# A minibinder against a DUF7828 domain-containing protein

The target is a DUF7828 domain-containing protein from Enterobacterales, possibly just one domain of it: MKQIPAKMAINEYGYLINATDEIRFPYLWSFYCFHCSCPVELILGQDDQPAHFIHDLEQLTEAAIAICPNIEKPRSA

The starting design is a 79-residue minibinder: NNRKRLSRRELKALFREVRPLMKRRLREEIGEEAAEELLSQYSEEELEEILEDIDYFAPELSPEQKGEQFAKYLIKMAQ

The two are predicted to dock like this:
Amino acid sequence: MKQIPAKMAINEYGYLINATDEIRFPYLWSFYCFHCSCPVELILGQDDQPAHFIHDLEQLTEAAIAICPNIEKPRSA
Amino acid sequence: NNRKRLSRRELKALFREVRPLMKRRLREEIGEEAAEELLSQYSEEELEEILEDIDYFAPELSPEQKGEQFAKYLIKMAQ
Repeated sequence: MKQIPAKMAINEYGYLINATDEIRFPYLWSFYCFHCSCPVELILGQDDQPAHFIHDLEQLTEAAIAICPNIEKPRSA
Repeated sequence: NNRKRLSRRELKALFREVRPLMKRRLREEIGEEAAEELLSQYSEEELEEILEDIDYFAPELSPEQKGEQFAKYLIKMAQ
């Protein structure tokens, strides 16, 4: 399933976190998608790729797929 | 965005308040002996840096809540 990497997520206390903030201890937090509340994983920046958030596909629900602008929708059929 | 990291002085004052709360929570979760062994693996500077991140990314948590998040993190990293 394809998805668009996100620049921002919310932590479990409701604070909006930019992936490019200086997050020295990323395992302090659980992150959730700002649009669909699905758990997301922080991917730290490497080489030419900036830090970003990616949906945890194992926890993705059909409801989240339907509403999240960052998840490619399956075809109608 | 007005968010700022604490000054060194502010962080040390916060750490003095949060450290005993974090240690109490850690002892409650994994026992006194395991808590002491786990904490011995960190320098005070490392512990202060973890607390600085907690404060920066969750500034409105009470000192007790910051101590709880701190202890949770340390347990998670030990697993």

The site is largely made of loops and is rich in aromatic side chains. Target Ile17, Ile23 and Trp29 form a hydrophobic patch bordered by Asn11, Asp21 and Glu22. Binder helix 3 sets Phe57 on this patch and presents acidic residues to target Arg24. The following binder loop runs past target Tyr13 and Tyr15, and helix 4 reaches from target Tyr13 to Phe25, Tyr27 and Leu28.

All structures here are computed, and so is every verdict on whether a change strengthens, weakens or preserves binding; nothing is measured. Each variant is built on, and compared with, the best design so far, called the baseline.

## The hydrophobic patch and its surroundings

Replacing binder Phe57 with Gln puts the first variant far behind in the prediction. The phenyl ring lies against target Ile17, Asp21, Ile23 and Trp29, while the residue's backbone hydrogen bonds to Asn11. With glutamine, the binder cannot be placed reliably, so there are no new contacts to read. A polar amide is probably a poor substitute for a ring on so greasy a surface.

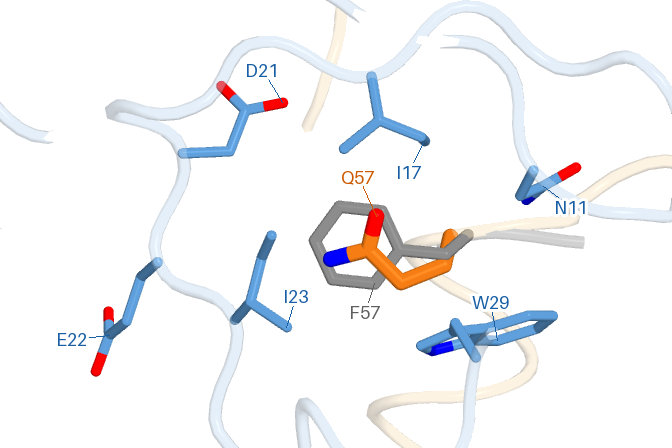
Phe57 to Gln, with the old side chain in gray, the new one in orange, and target Asn11, Ile17, Asp21, Glu22, Ile23 and Trp29 in blue. Each close-up shows one of several predicted models, with close polar atoms joined by dashes; some don't hold up in repeat predictions, and the text doesn't count them.

Phe57 to Met is also disfavored by the calculation, though less severely. Methionine keeps the backbone hydrogen bond to target Asn11, still touches Ile17, Ile23 and Trp29, and reaches Phe31. Its neighbors adjust: binder Tyr56 picks up target Asp21, Ile54 shifts from target Leu28 to Trp29, and Ala58 loses Trp29. A flexible hydrophobic chain seems able to occupy the patch without matching the fit of a flat ring.

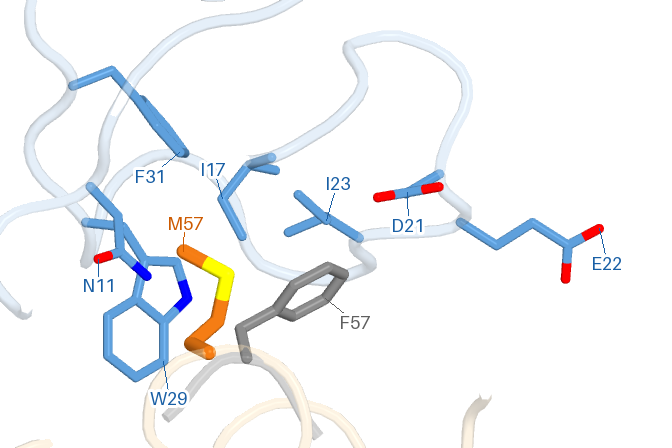
Phe57 to Met among target Asn11, Ile17, Asp21, Glu22, Ile23, Trp29 and Phe31.

A variant combining Arg3 to Tyr with Lys76 to Met comes out far behind. In the baseline, Arg3 in the binder's N-terminal loop hydrogen bonds to the backbone of target Leu16, and Lys76 on helix 4 to that of Tyr27. The variant has no trustworthy docking geometry. Methionine cannot donate lysine's hydrogen bond, and both replacements remove positive charge, but their effects cannot be separated.

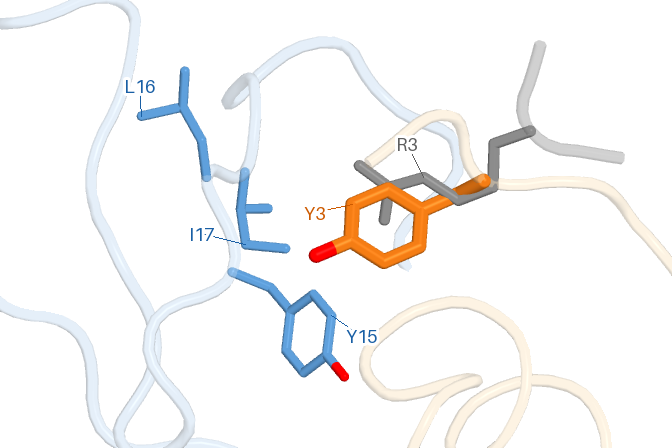
Arg3 to Tyr near target Tyr15, Leu16 and Ile17, with the variant laid onto the baseline's pose.

Ala58 to Tyr is strongly disfavored. This alanine, just past binder helix 3, tucks its methyl group against target Tyr15 and Trp29. With tyrosine the model settles on no convincing complex, plausibly because there is too little room for another ring between those two.

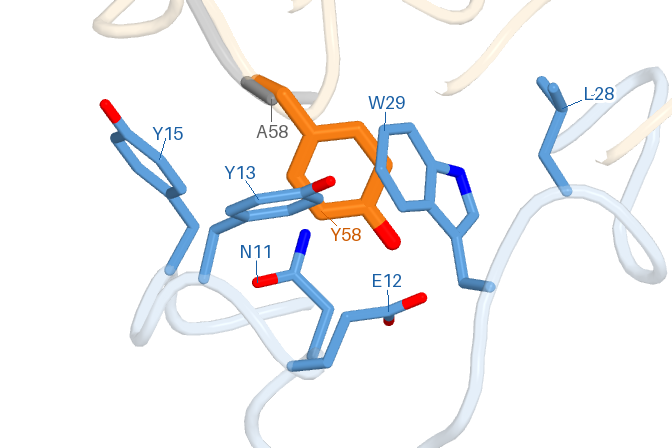
Ala58 to Tyr, superposed on the baseline's pose, with target Asn11, Glu12, Tyr13, Tyr15, Leu28 and Trp29.

Pairing Ile54 to Val with Phe57 to Gln leaves the design far behind in the prediction. Binder Ile54, on helix 3, normally rests on target Leu28; where the shorter valine sits is unclear, since the whole pose is uncertain. Gln57 alone already causes a large setback, so we learn only that valine does not rescue it.

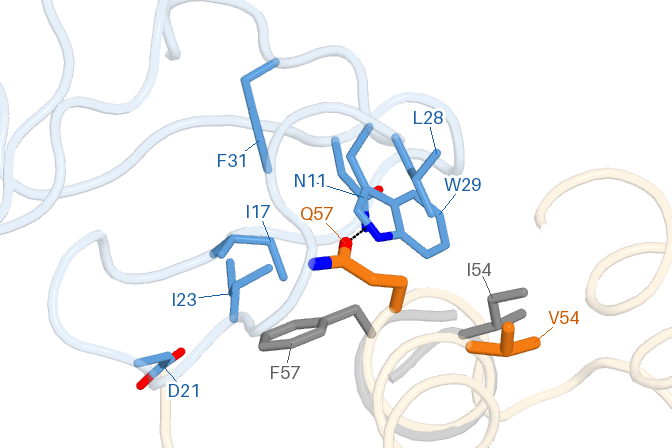
Phe57 to Gln and Ile54 to Val, with target Asn11, Ile17, Asp21, Ile23, Leu28, Trp29 and Phe31.

Asp53 to Glu together with Phe57 to Gln comes out behind, though by less than Gln57 alone. Binder Asp53 forms a salt bridge with target Arg24 and hydrogen bonds to the backbone of Arg24 and Phe25. The longer glutamate gives these up, lying against Phe25 and Leu28 with its charge near the likewise negative Glu22. Gln57 now touches target Ile17 and hydrogen bonds to Glu22 and Trp29, while binder Glu49 takes over from Glu52 in pairing with Arg24. Glu53 may permit a rearranged interface that partly accommodates the glutamine.

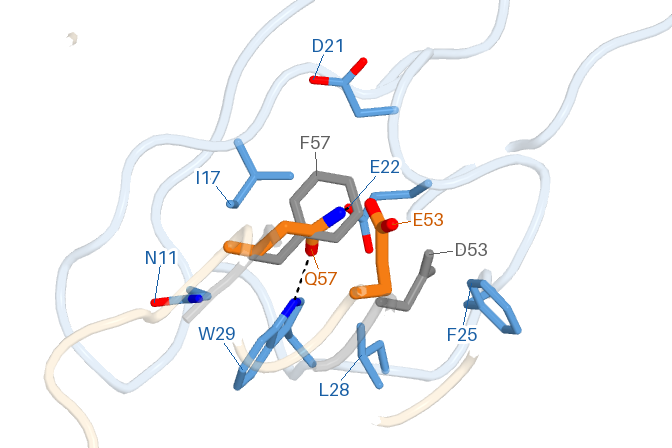
Phe57 to Gln and Asp53 to Glu, with target Asn11, Ile17, Asp21, Glu22, Phe25, Leu28 and Trp29.

With Phe57 to Tyr and Met77 to Trp, the variant is heavily disfavored by the calculation. No dependable pose emerges. Tyrosine adds a hydroxyl to the ring on the hydrophobic patch, and tryptophan adds bulk where binder Met77 meets target Tyr27. Either could disturb the fit, so this is no clean test of tyrosine at position 57.

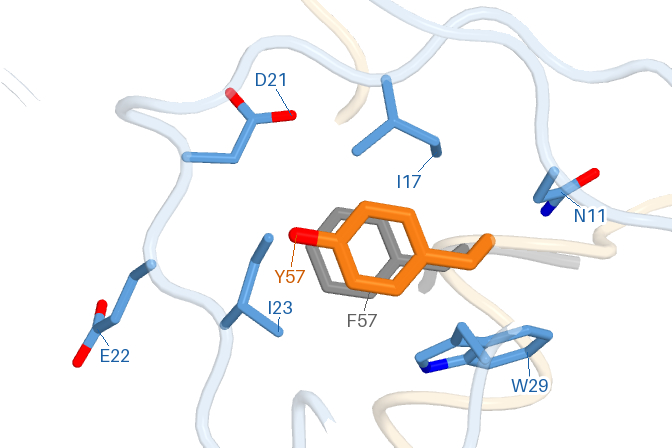
Phe57 to Tyr beside target Asn11, Ile17, Asp21, Glu22, Ile23 and Trp29.

## Around target Arg24, Phe25 and Tyr27

Arg5 to Asp plus Ile50 to Phe falls far behind in the prediction. Binder Arg5 hydrogen bonds to the backbone of target Glu22, despite lying near the positive Arg24, and Ile50 leans on target Phe25. The variant's placement is too uncertain to interpret. Aspartate might suit Arg24 yet repel Glu22, and phenylalanine might crowd Phe25, but neither explanation is isolated.

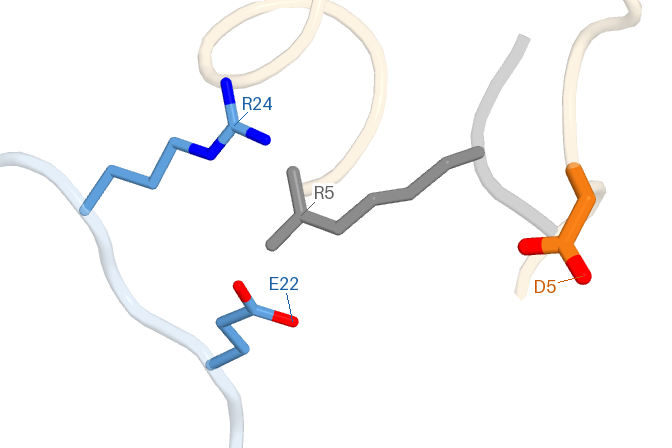
Arg5 to Asp next to target Glu22 and Arg24.

Changing Asp53 to Met and Phe57 to Ser gives a variant that the calculation disfavors. Again the binder finds no well-defined position. Methionine cannot reproduce the carboxylate's hydrogen bonds to the target backbone, and serine is too small to cover the hydrophobic patch, so both could contribute. Nothing structural shows why the setback is milder than for Gln57 alone.

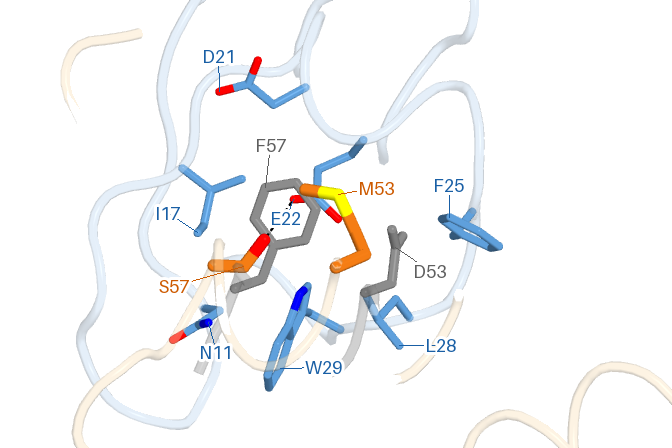
Phe57 to Ser and Asp53 to Met, with target Asn11, Ile17, Asp21, Glu22, Phe25, Leu28 and Trp29.

On its own, Met77 to Tyr comes out far behind. The methionine, near the end of binder helix 4, contacts only target Tyr27, yet replacing it leaves no credible model of the complex. An aromatic partner evidently does not guarantee useful stacking; a rigid ring may not fit where a flexible chain does. Trp77 could have hurt the earlier variant in the same way.

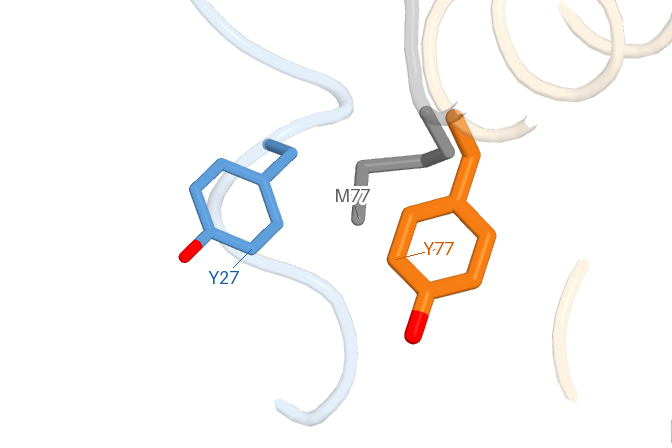
Met77 to Tyr opposite target Tyr27.

Arg5 to His with Glu49 to Ala finishes about level with the baseline in the prediction and is not carried forward. Histidine loses the hydrogen bond to the backbone of target Glu22 and only grazes Arg24, while alanine on helix 3 still touches Phe25, as glutamate does. Neither original side chain appears essential, although a loss at one position could hide a gain at the other.

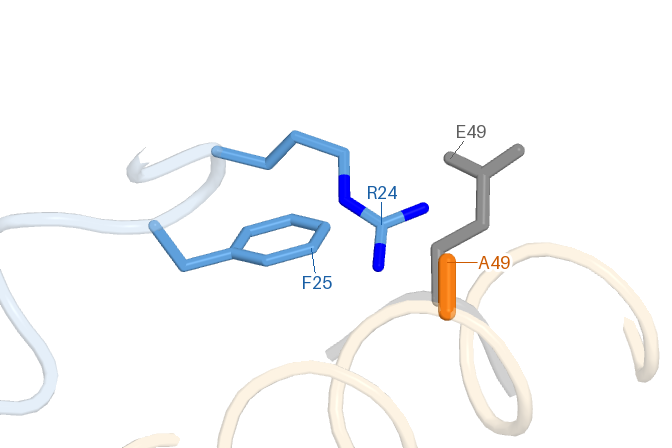
Glu49 to Ala beside target Arg24 and Phe25.

Met77 to Leu is disfavored by the calculation. Leucine settles against target Leu28 instead of Tyr27, and the salt bridge from binder Asp53 to target Arg24 disappears. Taken with the tyrosine result, this suggests that hydrophobicity is not enough at position 77, and that methionine's long, unbranched shape matters.

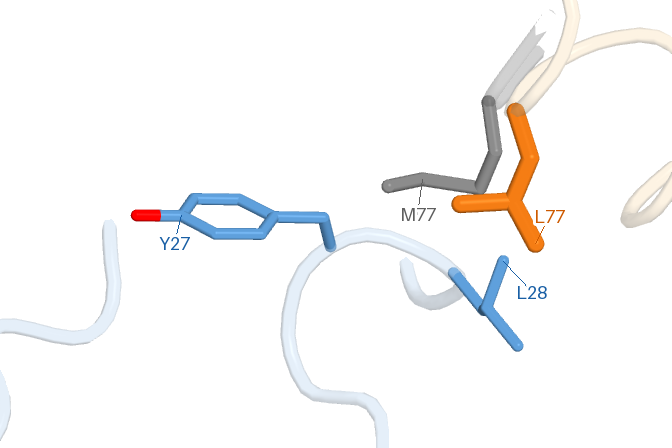
Met77 to Leu with target Tyr27 and Leu28.

## Binder helices 3 and 4

The variant with Glu49 to Lys and Gln69 to Lys comes out ahead in the prediction, and both lysines enter the baseline. Binder Gln69 hydrogen bonds to target Tyr13 and the backbone of Leu28, while lying along Tyr13 and Trp29. Lysine keeps that packing and the backbone bond, loses the hydrogen bond to Tyr13, and adds contact with Leu28 and a salt bridge to Glu12. Lys49 stays on target Phe25. Elsewhere, binder Glu60 gains packing against target Tyr15, and Asp53 loses its salt bridge to Arg24.

Lysine seems well suited to position 69, where its methylenes can lie among aromatic rings while its charge reaches a carboxylate. That is an appealing explanation, but the gain belongs to the pair, since neither replacement is tested alone.

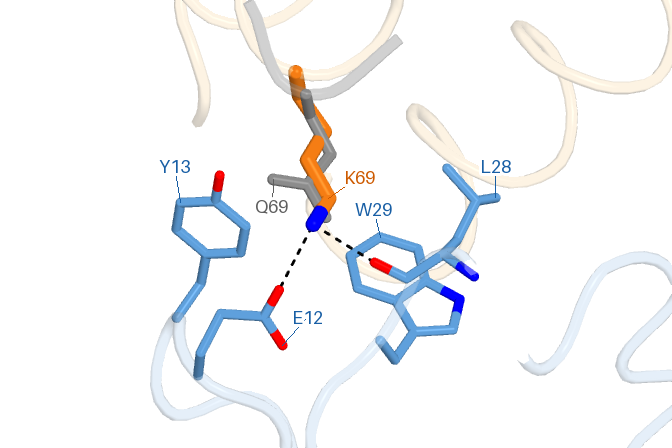
Gln69 to Lys among target Glu12, Tyr13, Leu28 and Trp29.

From this new baseline, Lys49 to Gln with Tyr73 to Met is disfavored. Binder Tyr73 spans target Phe25, Tyr27 and Leu28, whereas methionine reaches only Leu28. Gln49 lies against Arg24 instead of Phe25. Binder Asp53 regains its salt bridge but loses its hold on Phe25, and Ile54 leaves Leu28, although Met77 and Lys76 pick up those two target residues, respectively. Losing the broad ring may loosen this region, but Gln49 could share the responsibility.

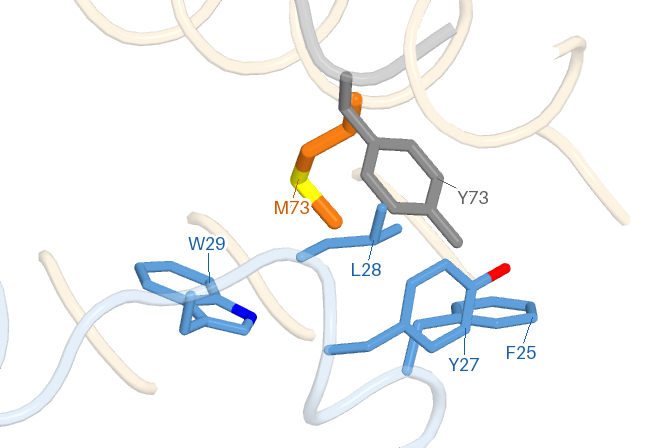
Tyr73 to Met against target Phe25, Tyr27, Leu28 and Trp29.

## The binder loops

Glu60 to Gly is favored by the calculation and joins the baseline. Glutamate, in the loop between binder helices 3 and 4, rests against target Tyr15 and hydrogen bonds to it through the binder backbone. Glycine keeps only the hydrogen bond, so the contacts do not explain the gain. Perhaps glycine lets the loop adopt an easier conformation, or removing a negative charge helps near a site with several acidic residues.

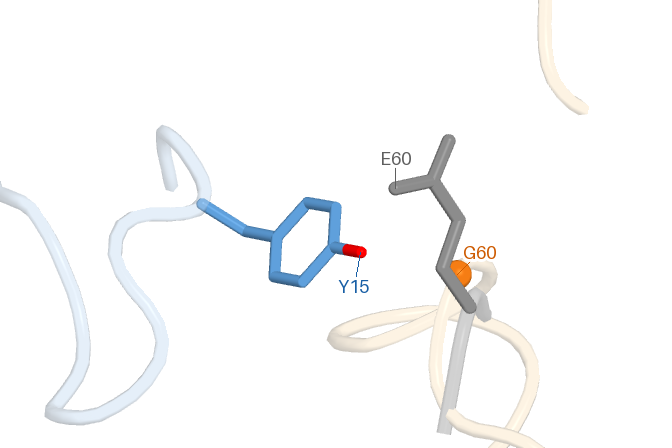
Glu60 to Gly beside target Tyr15.

Arg5 to Lys, combined with the reversion Gly60 to Glu, lands far behind in the prediction. Lysine trades arginine's hydrogen bond to the backbone of target Glu22 for a salt bridge with that residue, and remains near Arg24. Glu60 again rests on target Tyr15. Undoing the glycine presumably accounts for part of the loss, and its size hints that Lys5 costs something too, although the contacts offer no clear reason.

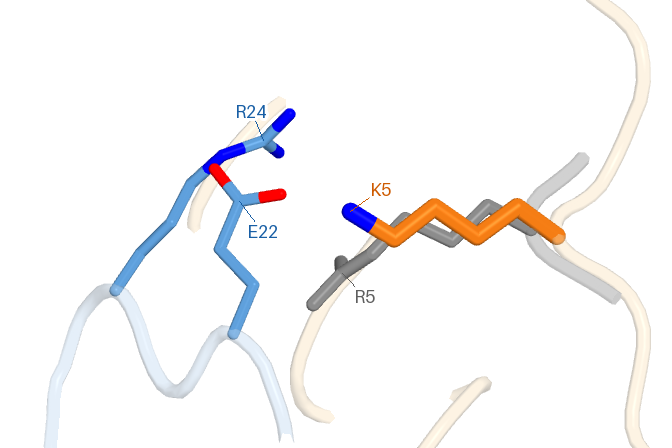
Arg5 to Lys near target Glu22 and Arg24.

## The interface as a whole

The best design overall carries Glu49 to Lys, Glu60 to Gly and Gln69 to Lys. It comes out far ahead of the starting design in the prediction, and its interface is modelled with confidence.

Its sequence is: NNRKRLSRRELKALFREVRPLMKRRLREEIGEEAAEELLSQYSEEELEKILEDIDYFAPGLSPEQKGEKFAKYLIKMAQ

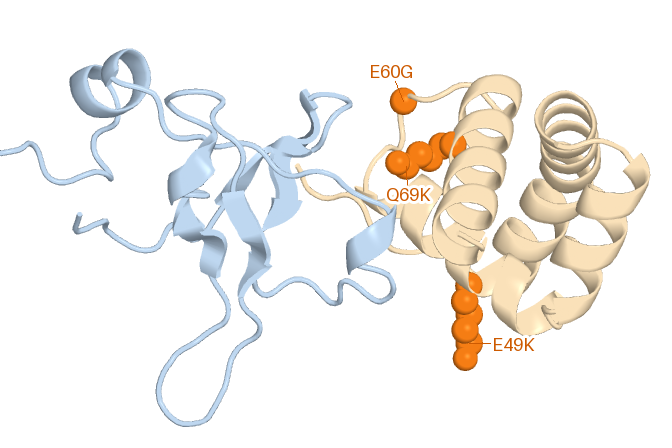
The final complex, with the target in pale blue, the binder in pale orange, and side chains that differ from the start as orange spheres.

Against this target, the predictions favor phenylalanine at binder position 57, covering target Ile17, Ile23 and Trp29, with a small alanine beside it at 58. They favor glycine over glutamate at 60, where the backbone supplies the hydrogen bond to target Tyr15. On helix 4, the preferred arrangement has Lys69 reaching target Glu12, Tyr73 spanning Phe25, Tyr27 and Leu28, and Met77 against Tyr27. On helix 3, Asp53 holds the target backbone at Arg24 and Phe25, flanked by the hydrophobic Ile50 and Ile54. The evidence for positions 50, 53, 54, 69 and 73 comes only from paired replacements, and Lys69 is favored in company with Lys49.

The calculations argue against glutamine or methionine at 57, a bulky ring at 58, and tyrosine or leucine at 77. They also give little reason to chase salt bridges for their own sake, since the one from binder Asp53 to target Arg24 vanishes in a favored variant and returns in a disfavored one. Predicted binding is best when the close fit to the target's aromatic and aliphatic side chains is preserved and charge is adjusted around it.